A leucine near the end of a helix, just ahead of the C-terminal loop, marked the binding site on this HD/PDEase domain-containing protein from the TACK group. None of the binders described here was made or assayed; their structures and binding effects are predictions.

Target sequence, possibly one domain of the protein: MDPRLIEAINKIRDESLKEAVLDLVKEPSLNLSGALYEGLRVEDSPASLSRHHSYPGGLLEHILSTLRIALTLCDCVEEIYHGKVNRDLVIAGVILHDILKPLMYVARDDGGYKSSPLSERVDHLTLITSELVRRGLPLEIVHVVCAHHGDAGPISPKTLEALICHVADVADSTLNGKVLRAAKYLIKEVTGQPVEVIDSKTAFELVHLKAKEGWEGVREALTGSNLMEE

Starting nanobody: QLQLVESGGGLVQAGGSMRLSCAASGSSTSFMSGWHRQAPGKQRELVAAINRFGAFYDDSVKGRFTISRDNTKNTVYLQMNSLKVEDTAVYYCARKEGPLRDGKTYWGQGTQVTVSS

In silico complex, binder last:
Amino acid sequence: MDPRLIEAINKIRDESLKEAVLDLVKEPSLNLSGALYEGLRVEDSPASLSRHHSYPGGLLEHILSTLRIALTLCDCVEEIYHGKVNRDLVIAGVILHDILKPLMYVARDDGGYKSSPLSERVDHLTLITSELVRRGLPLEIVHVVCAHHGDAGPISPKTLEALICHVADVADSTLNGKVLRAAKYLIKEVTGQPVEVIDSKTAFELVHLKAKEGWEGVREALTGSNLMEE
Amino acid sequence: QLQLVESGGGLVQAGGSMRLSCAASGSSTSFMSGWHRQAPGKQRELVAAINRFGAFYDDSVKGRFTISRDNTKNTVYLQMNSLKVEDTAVYYCARKEGPLRDGKTYWGQGTQVTVSS
Repeated sequence: MDPRLIEAINKIRDESLKEAVLDLVKEPSLNLSGALYEGLRVEDSPASLSRHHSYPGGLLEHILSTLRIALTLCDCVEEIYHGKVNRDLVIAGVILHDILKPLMYVARDDGGYKSSPLSERVDHLTLITSELVRRGLPLEIVHVVCAHHGDAGPISPKTLEALICHVADVADSTLNGKVLRAAKYLIKEVTGQPVEVIDSKTAFELVHLKAKEGWEGVREALTGSNLMEE
Repeated sequence: QLQLVESGGGLVQAGGSMRLSCAASGSSTSFMSGWHRQAPGKQRELVAAINRFGAFYDDSVKGRFTISRDNTKNTVYLQMNSLKVEDTAVYYCARKEGPLRDGKTYWGQGTQVTVSS
């Protein structure tokens, strides 16, 4: 388990909630009618097939980035808007809402991903919501997770914690998704070859490089003309 | 630390073929791999490069040389066909690790390729 994820879970003050989150993160598997579904490792999973965080380890990066944003929003609520927010629910909600996504994907031989057979019948939101209810977690956390898709989901956020988790999720998904799209465009224009999967580090480097050095810099970096430079 | 070992060089007649190999020990991950050459009295020049986005060639070798890789053996190959006397040079493999712009380049010691008329 990634140390940064453990550190975040340990910030939860409610001991029973902390323990429940730890148990789910440790073993993100599902038993349906005697069949065990284990999925990808959390560390290896994307967060989507194509739109955002669509690369190995993208799920974990999405959780950690969204959590950083969500806690900053909590700071704004308390310090600028003088509101009250339960940070335990926010931390748990961000971590739990996507934790079963590894069950939704299967790795392809070319390094990309496709939908798993399970995902053809049930989505990750339905699965995690059902699992939280089965484990007896409080309605407050079930709502935060169930509402994380906002107006596009089965229920809109009805608490400040649910709204914060939703807004943070959209912010990170949008940032990463637009950077991935831009990077894939740059690669296709320079190399003539569409790319299915690109990691976040390379994608952000390419976008930065394009801004600083234009097409020339991108071409030099992608085609090896700078391989000899020391 | 990454070490690169070239093999496959030697003497060949013009029109012939030769395959160079570059095996890496240590690190298994690189962004870019490539081959350079240096002819007597000339500056070292890029011949071919390969990364996960494609293969790229100097115009002087395009159509005659093919770069490829075998990730299971951590080895990069340069297949040289239709060799010309002007292809005579010491051929160096290189690998770049780390960031796209600021990564570190590692070099092999070189292998001589001599094309006789």

That leucine, Leu222, initially met the nanobody's CDR2. Below, residues numbered 187 and above belong to the target, and all others to the binder. Each candidate was compared with the parent sequence, the best design up to that point.

## Candidate 1

Gly98Ser replaced a CDR3 glycine that had no lasting target contact. Predicted binding was stronger, and the replacement was kept. Ser98 hydrogen-bonded to Glu205, and neighboring Pro99 now rested against the same glutamate. A small hydroxyl donor suits a carboxylate, and losing glycine may also have steadied the loop.

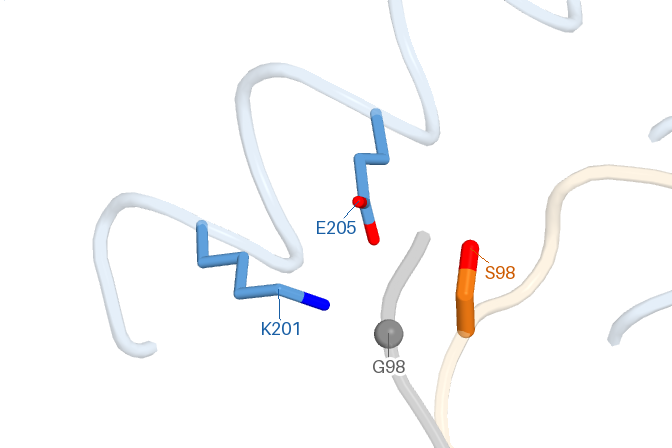
Gly98Ser near Lys201 and Glu205, with the old binder laid onto the new pose (old side chain gray, new orange, target blue). The close-ups each come from a single predicted structure, whose polar contacts are dashed; the text counts only contacts that most of the models share.

## Candidate 2

In Phe31Ile + Ala49Ser + Thr105Lys, the CDR1 phenylalanine had lain against Thr202, Ala221 and Leu222. Ala49 in CDR2 had grazed Thr223, Gly224 and Leu227, and Thr105 in CDR3 had grazed Leu227 and Glu230. The result was a large predicted loss. No reliable binding pose emerged. Removing the ring or adding polar groups beside Leu227 may have weakened hydrophobic packing.

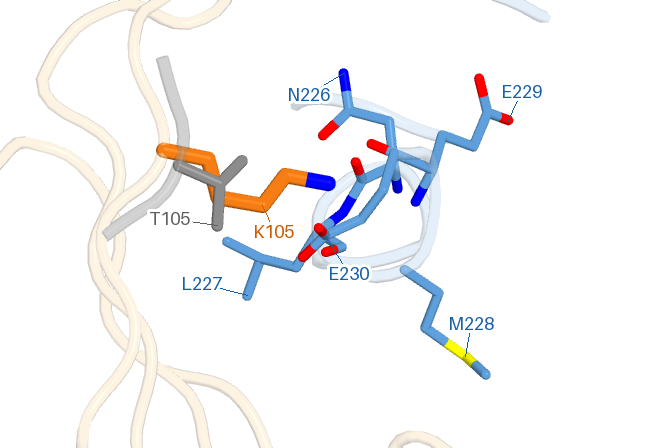
Thr105Lys laid onto the earlier pose, near target residues Asn226 to Glu230.

## Candidate 3

Met32Ile + Arg52Pro + Ser98Gly + Gly103Ala altered all three CDRs. Met32 had touched Leu222 through Gly224 and Leu227, Arg52 had hydrogen-bonded to the Val197 backbone and Ser98 to Glu205, while Gly103 lacked a steady partner. The calculation strongly disfavored the set and could not place it confidently. Gly98 gave up a useful hydroxyl, and proline may have distorted CDR2.

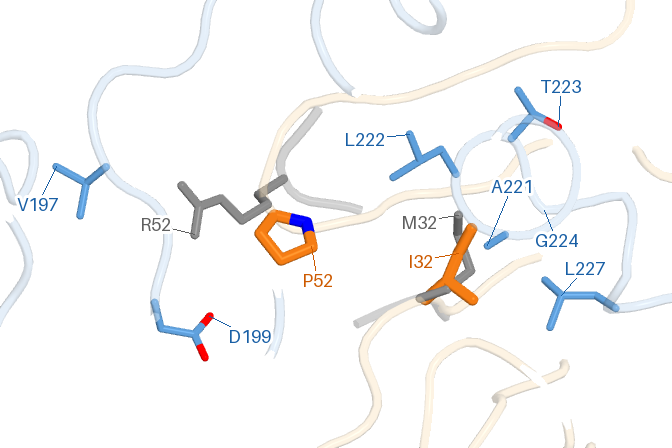
Met32Ile + Arg52Pro near target Val197, Leu222 and Leu227.

## Candidate 4

Asn51Thr + Arg52Asp + Phe53Tyr changed CDR2. Asn51 and Arg52 had hydrogen-bonded to the backbones of Leu222 and Val197, respectively, and Phe53 had sat among Ile187, Thr191, Val195 and Leu222. The combination was computed to be favorable and became the parent sequence. Thr51 only brushed Leu222, Asp52 had no steady partner, and Tyr53 retained Ile187 and Val195. Although framework Leu46 now reached Gly224, these mostly reduced contacts did not explain the gain.

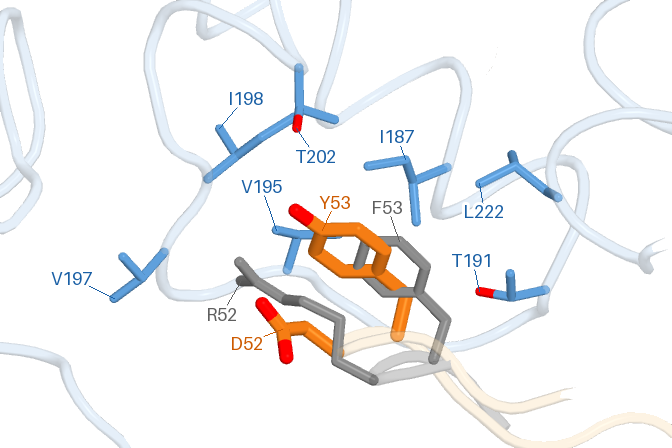
Arg52Asp + Phe53Tyr near target Ile187, Val195, Val197 and Leu222.

## Candidate 5

Before Phe31Tyr + Met32Ala, the ring had contacted Thr202 and Leu222, and the methionine Leu222, Gly224 and Leu227. The pair gave a predicted gain and was carried forward. Tyr31 touched Thr202, Ala221 and Leu227 and hydrogen-bonded to the Ala221 backbone, while Ala32 skimmed Leu227 and Met228. Framework His36 gained a hydrogen bond to the Met228 backbone. The smaller residue may have let the target's loop resettle, though neither replacement was tried alone.

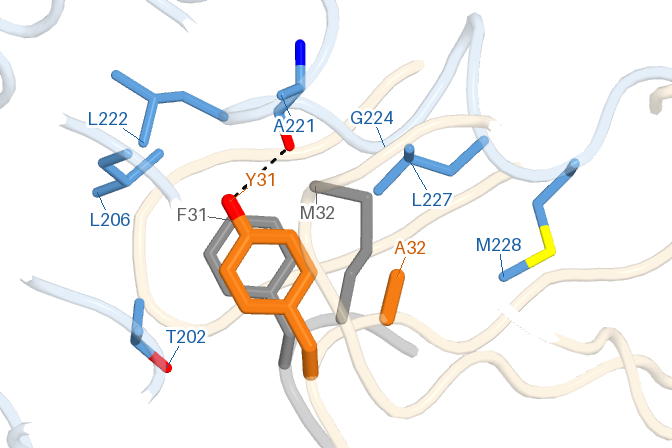
Phe31Tyr + Met32Ala near target Thr202, Ala221 and Leu227.

## Candidate 6

Ala32Phe + Thr51Met + Thr105Tyr enlarged three side chains. Ala32 and Thr105 had both lightly touched Leu227, and Thr51 by now lay against Leu222 and hydrogen-bonded to its backbone. Predicted binding was far weaker. With no dependable pose, crowding of the helix end and loop remained only a plausible explanation.

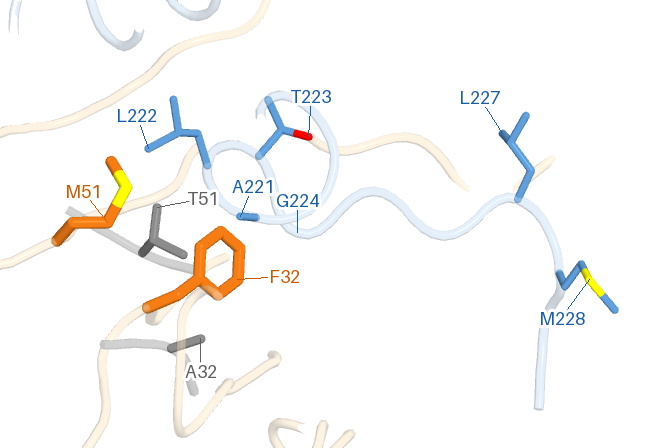
Ala32Phe + Thr51Met near target Leu222, Leu227 and Met228.

## Candidate 7

Tyr53Phe + Arg101Gln changed a ring that had touched Ile187, Val195 and Leu222, and a CDR3 arginine salt-bridged to Glu213 and Glu220. This candidate was expected to be a much weaker binder, and its placement was uncertain. Earlier parent sequences had accommodated Phe53, so losing the positive charge was the likelier, though unproven, cause.

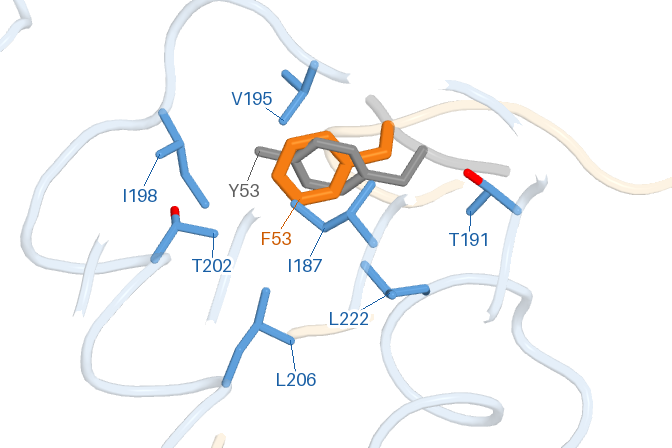
Tyr53Phe near target Ile187, Val195 and Leu222.

## Candidate 8

Tyr31Phe + Glu97Asp + Pro99Ala + Gly103Ala involved CDR1 and CDR3. Tyr31 had contacted Thr202, Ala221 and Leu227, the Glu97 backbone had hydrogen-bonded to Lys201, and Pro99 had leaned on Glu205 and Leu206. Gly103 had no regular partner. The calculation favored the set, making it the parent sequence.

Phe31 kept contact with Ala221, Asp97 kept the Lys201 bond, and Ala103 stayed free. Ala99 formed backbone hydrogen bonds to Glu205 and Asn226, while His36 and Ala94 gained contact with Leu227. Alanine has the backbone NH that proline lacks, which may have contributed.

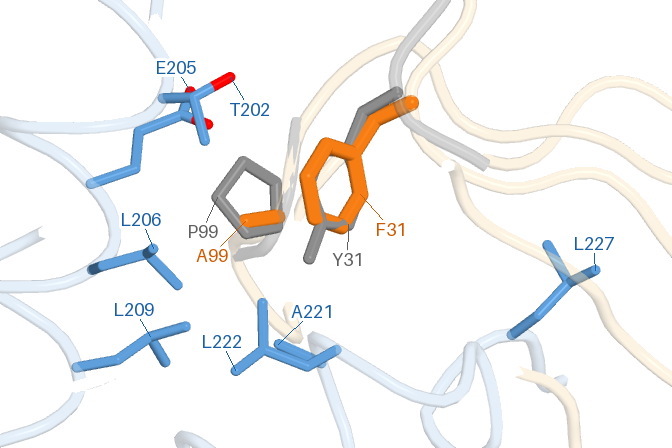
Tyr31Phe + Pro99Ala near target Glu205, Leu206 and Ala221.

## Candidate 9

Ala55Thr replaced a CDR2 residue in glancing contact with Thr223. Predicted binding was essentially unchanged, so Ala55 stayed. Threonine made the same faint contact, suggesting that its extra atoms found little to engage.

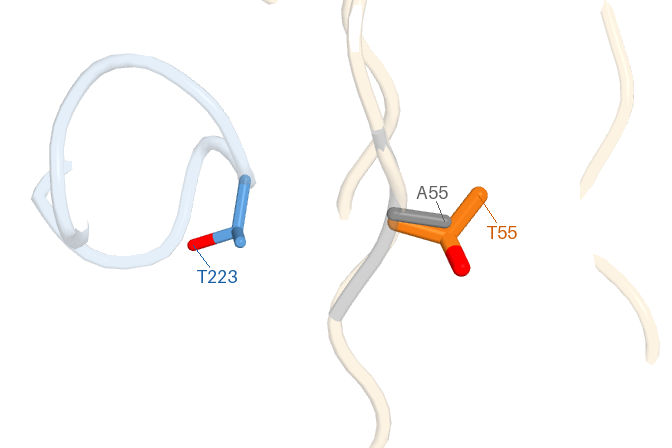
Ala55Thr beside target Thr223.

## Candidate 10

The replacements were Ile50Val + Tyr53Leu + Phe56Gln + Arg101Lys. Ile50 had grazed Thr223, Tyr53 had touched Ile187 and Leu222, Phe56 had covered Thr223 and Ser225, and Arg101 had paired with Glu213 and Glu220. The set was computed to be highly unfavorable. It yielded no trustworthy pose. Two aromatic surfaces were gone, and lysine may bridge two glutamates less well than arginine's broad guanidinium group.

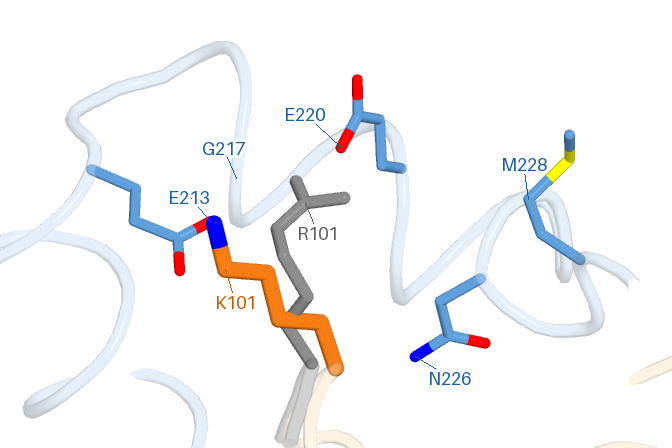
Arg101Lys near target Glu213 and Glu220.

## Candidate 11

Before Ala32Gly + Thr51Asn + Ala55Thr + Ala99Pro, Ala32 had skimmed Gly224 and Leu227, and Ala55 had skimmed Thr223. Thr51 had hydrogen-bonded to Leu222, and Ala99 to Glu205 and Asn226. A large predicted loss followed. Pro99 lacked the backbone bond to Glu205, and Asn51 bonded to the Ala221 and Leu222 backbones without threonine's packing. Gly54 lost its bond to Leu222, and Lys96 its bond to Asn226, suggesting a poorer fit in both CDR2 and CDR3.

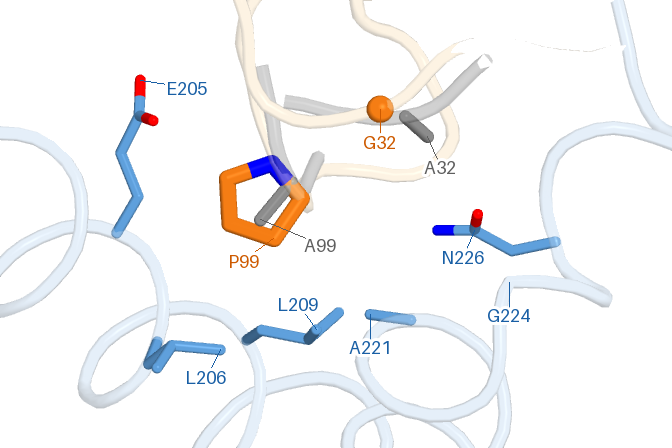
Ala32Gly + Ala99Pro near target Glu205, Gly224 and Asn226.

## Candidate 12

Thr51Leu + Tyr53Val + Ser98Asn + Ala99Ile replaced two CDR2 residues that had rested on Leu222 and two CDR3 residues that had hydrogen-bonded to Glu205. The calculation heavily disfavored this candidate. No pose was credible enough to explain why, but larger residues at 51, 98 and 99 may have fitted poorly, and valine offers less surface than tyrosine.

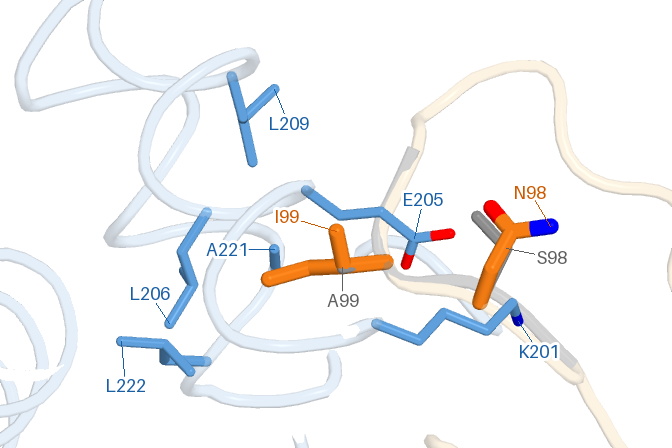
Ser98Asn + Ala99Ile near target Lys201, Glu205 and Leu206.

## Candidate 13

Thr51Asn alone replaced the threonine that had nestled against Leu222 and hydrogen-bonded to its backbone. Predicted binding was much weaker. Asn51 bonded to the backbones of both Ala221 and Leu222 but lost the packing. The backbone bond from Gly54 to Leu222 also disappeared, as did the packing of Phe56 against Thr223. Threonine's compact, branched shape probably seated CDR2 in a way that an added hydrogen bond could not replace.

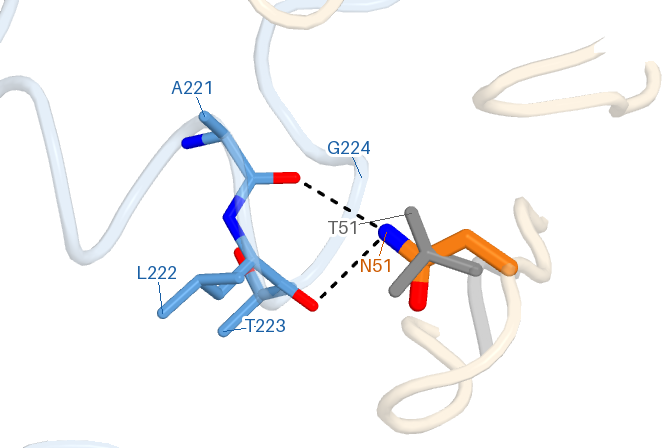
Thr51Asn near target residues Ala221 to Gly224.

## Candidate 14

Phe56Tyr added a hydroxyl to the ring lying over Thr223 and Ser225. The replacement was computed to be about neutral and was not adopted. Tyr56 preserved both contacts and the backbone hydrogen bond with Thr223, so the hydroxyl apparently added little.

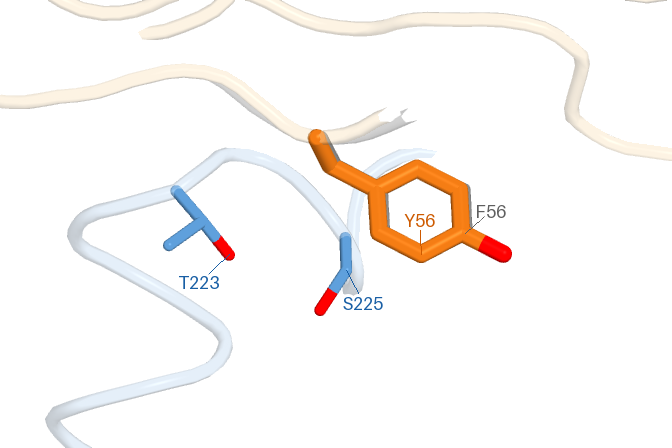
Phe56Tyr beside target Thr223 and Ser225.

## Candidate 15

Asp97Gln removed the charge from a residue whose backbone had hydrogen-bonded to Lys201. There was no clear predicted gain or loss, and Asp97 remained. Gln97 made the same bond, which probably depended little on the side chain.

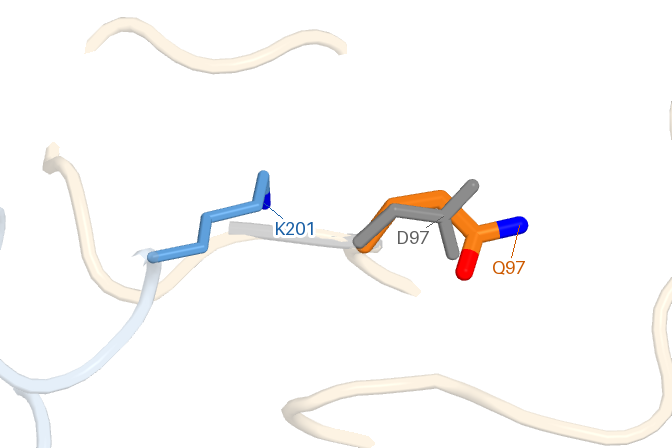
Asp97Gln beside target Lys201.

## The resulting design

Candidate 8 was best overall and was expected to be a far stronger binder than the starting nanobody. It carried Met32Ala + Asn51Thr + Arg52Asp + Phe53Tyr + Glu97Asp + Gly98Ser + Pro99Ala + Gly103Ala, and its interface was predicted with confidence.

Final sequence: QLQLVESGGGLVQAGGSMRLSCAASGSSTSFASGWHRQAPGKQRELVAAITDYGAFYDDSVKGRFTISRDNTKNTVYLQMNSLKVEDTAVYYCARKDSALRDAKTYWGQGTQVTVSS

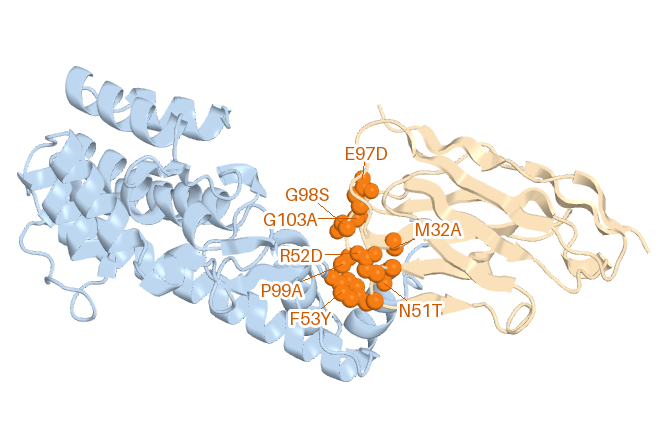
The final complex, with the target pale blue, the binder pale orange and side chains differing from the start as orange spheres.

## What the predictions favored

The predictions favored a CDR2 seated closely on the target's helix end, with Thr51 against Leu222 and backbone hydrogen bonds from Gly54 and Phe56 to Leu222 and Thr223. Aromatic rings at binder positions 31, 53 and 56 surrounded this patch, while His36, Ala94 and Lys96 held target Leu227. In CDR3, Ser98 and the Ala99 backbone engaged Glu205, Leu100 lay along the same helix, and Arg101 bridged Glu213 and Glu220.

Single replacements supported threonine over asparagine at 51 and serine over glycine at 98, while Thr55, Tyr56 and Gln97 made little predicted difference. The remaining evidence came from combined replacements and was less certain. It argued against bulky residues at 32, 51 and 99, removal of the aromatic rings, and replacement of Arg101, even by lysine.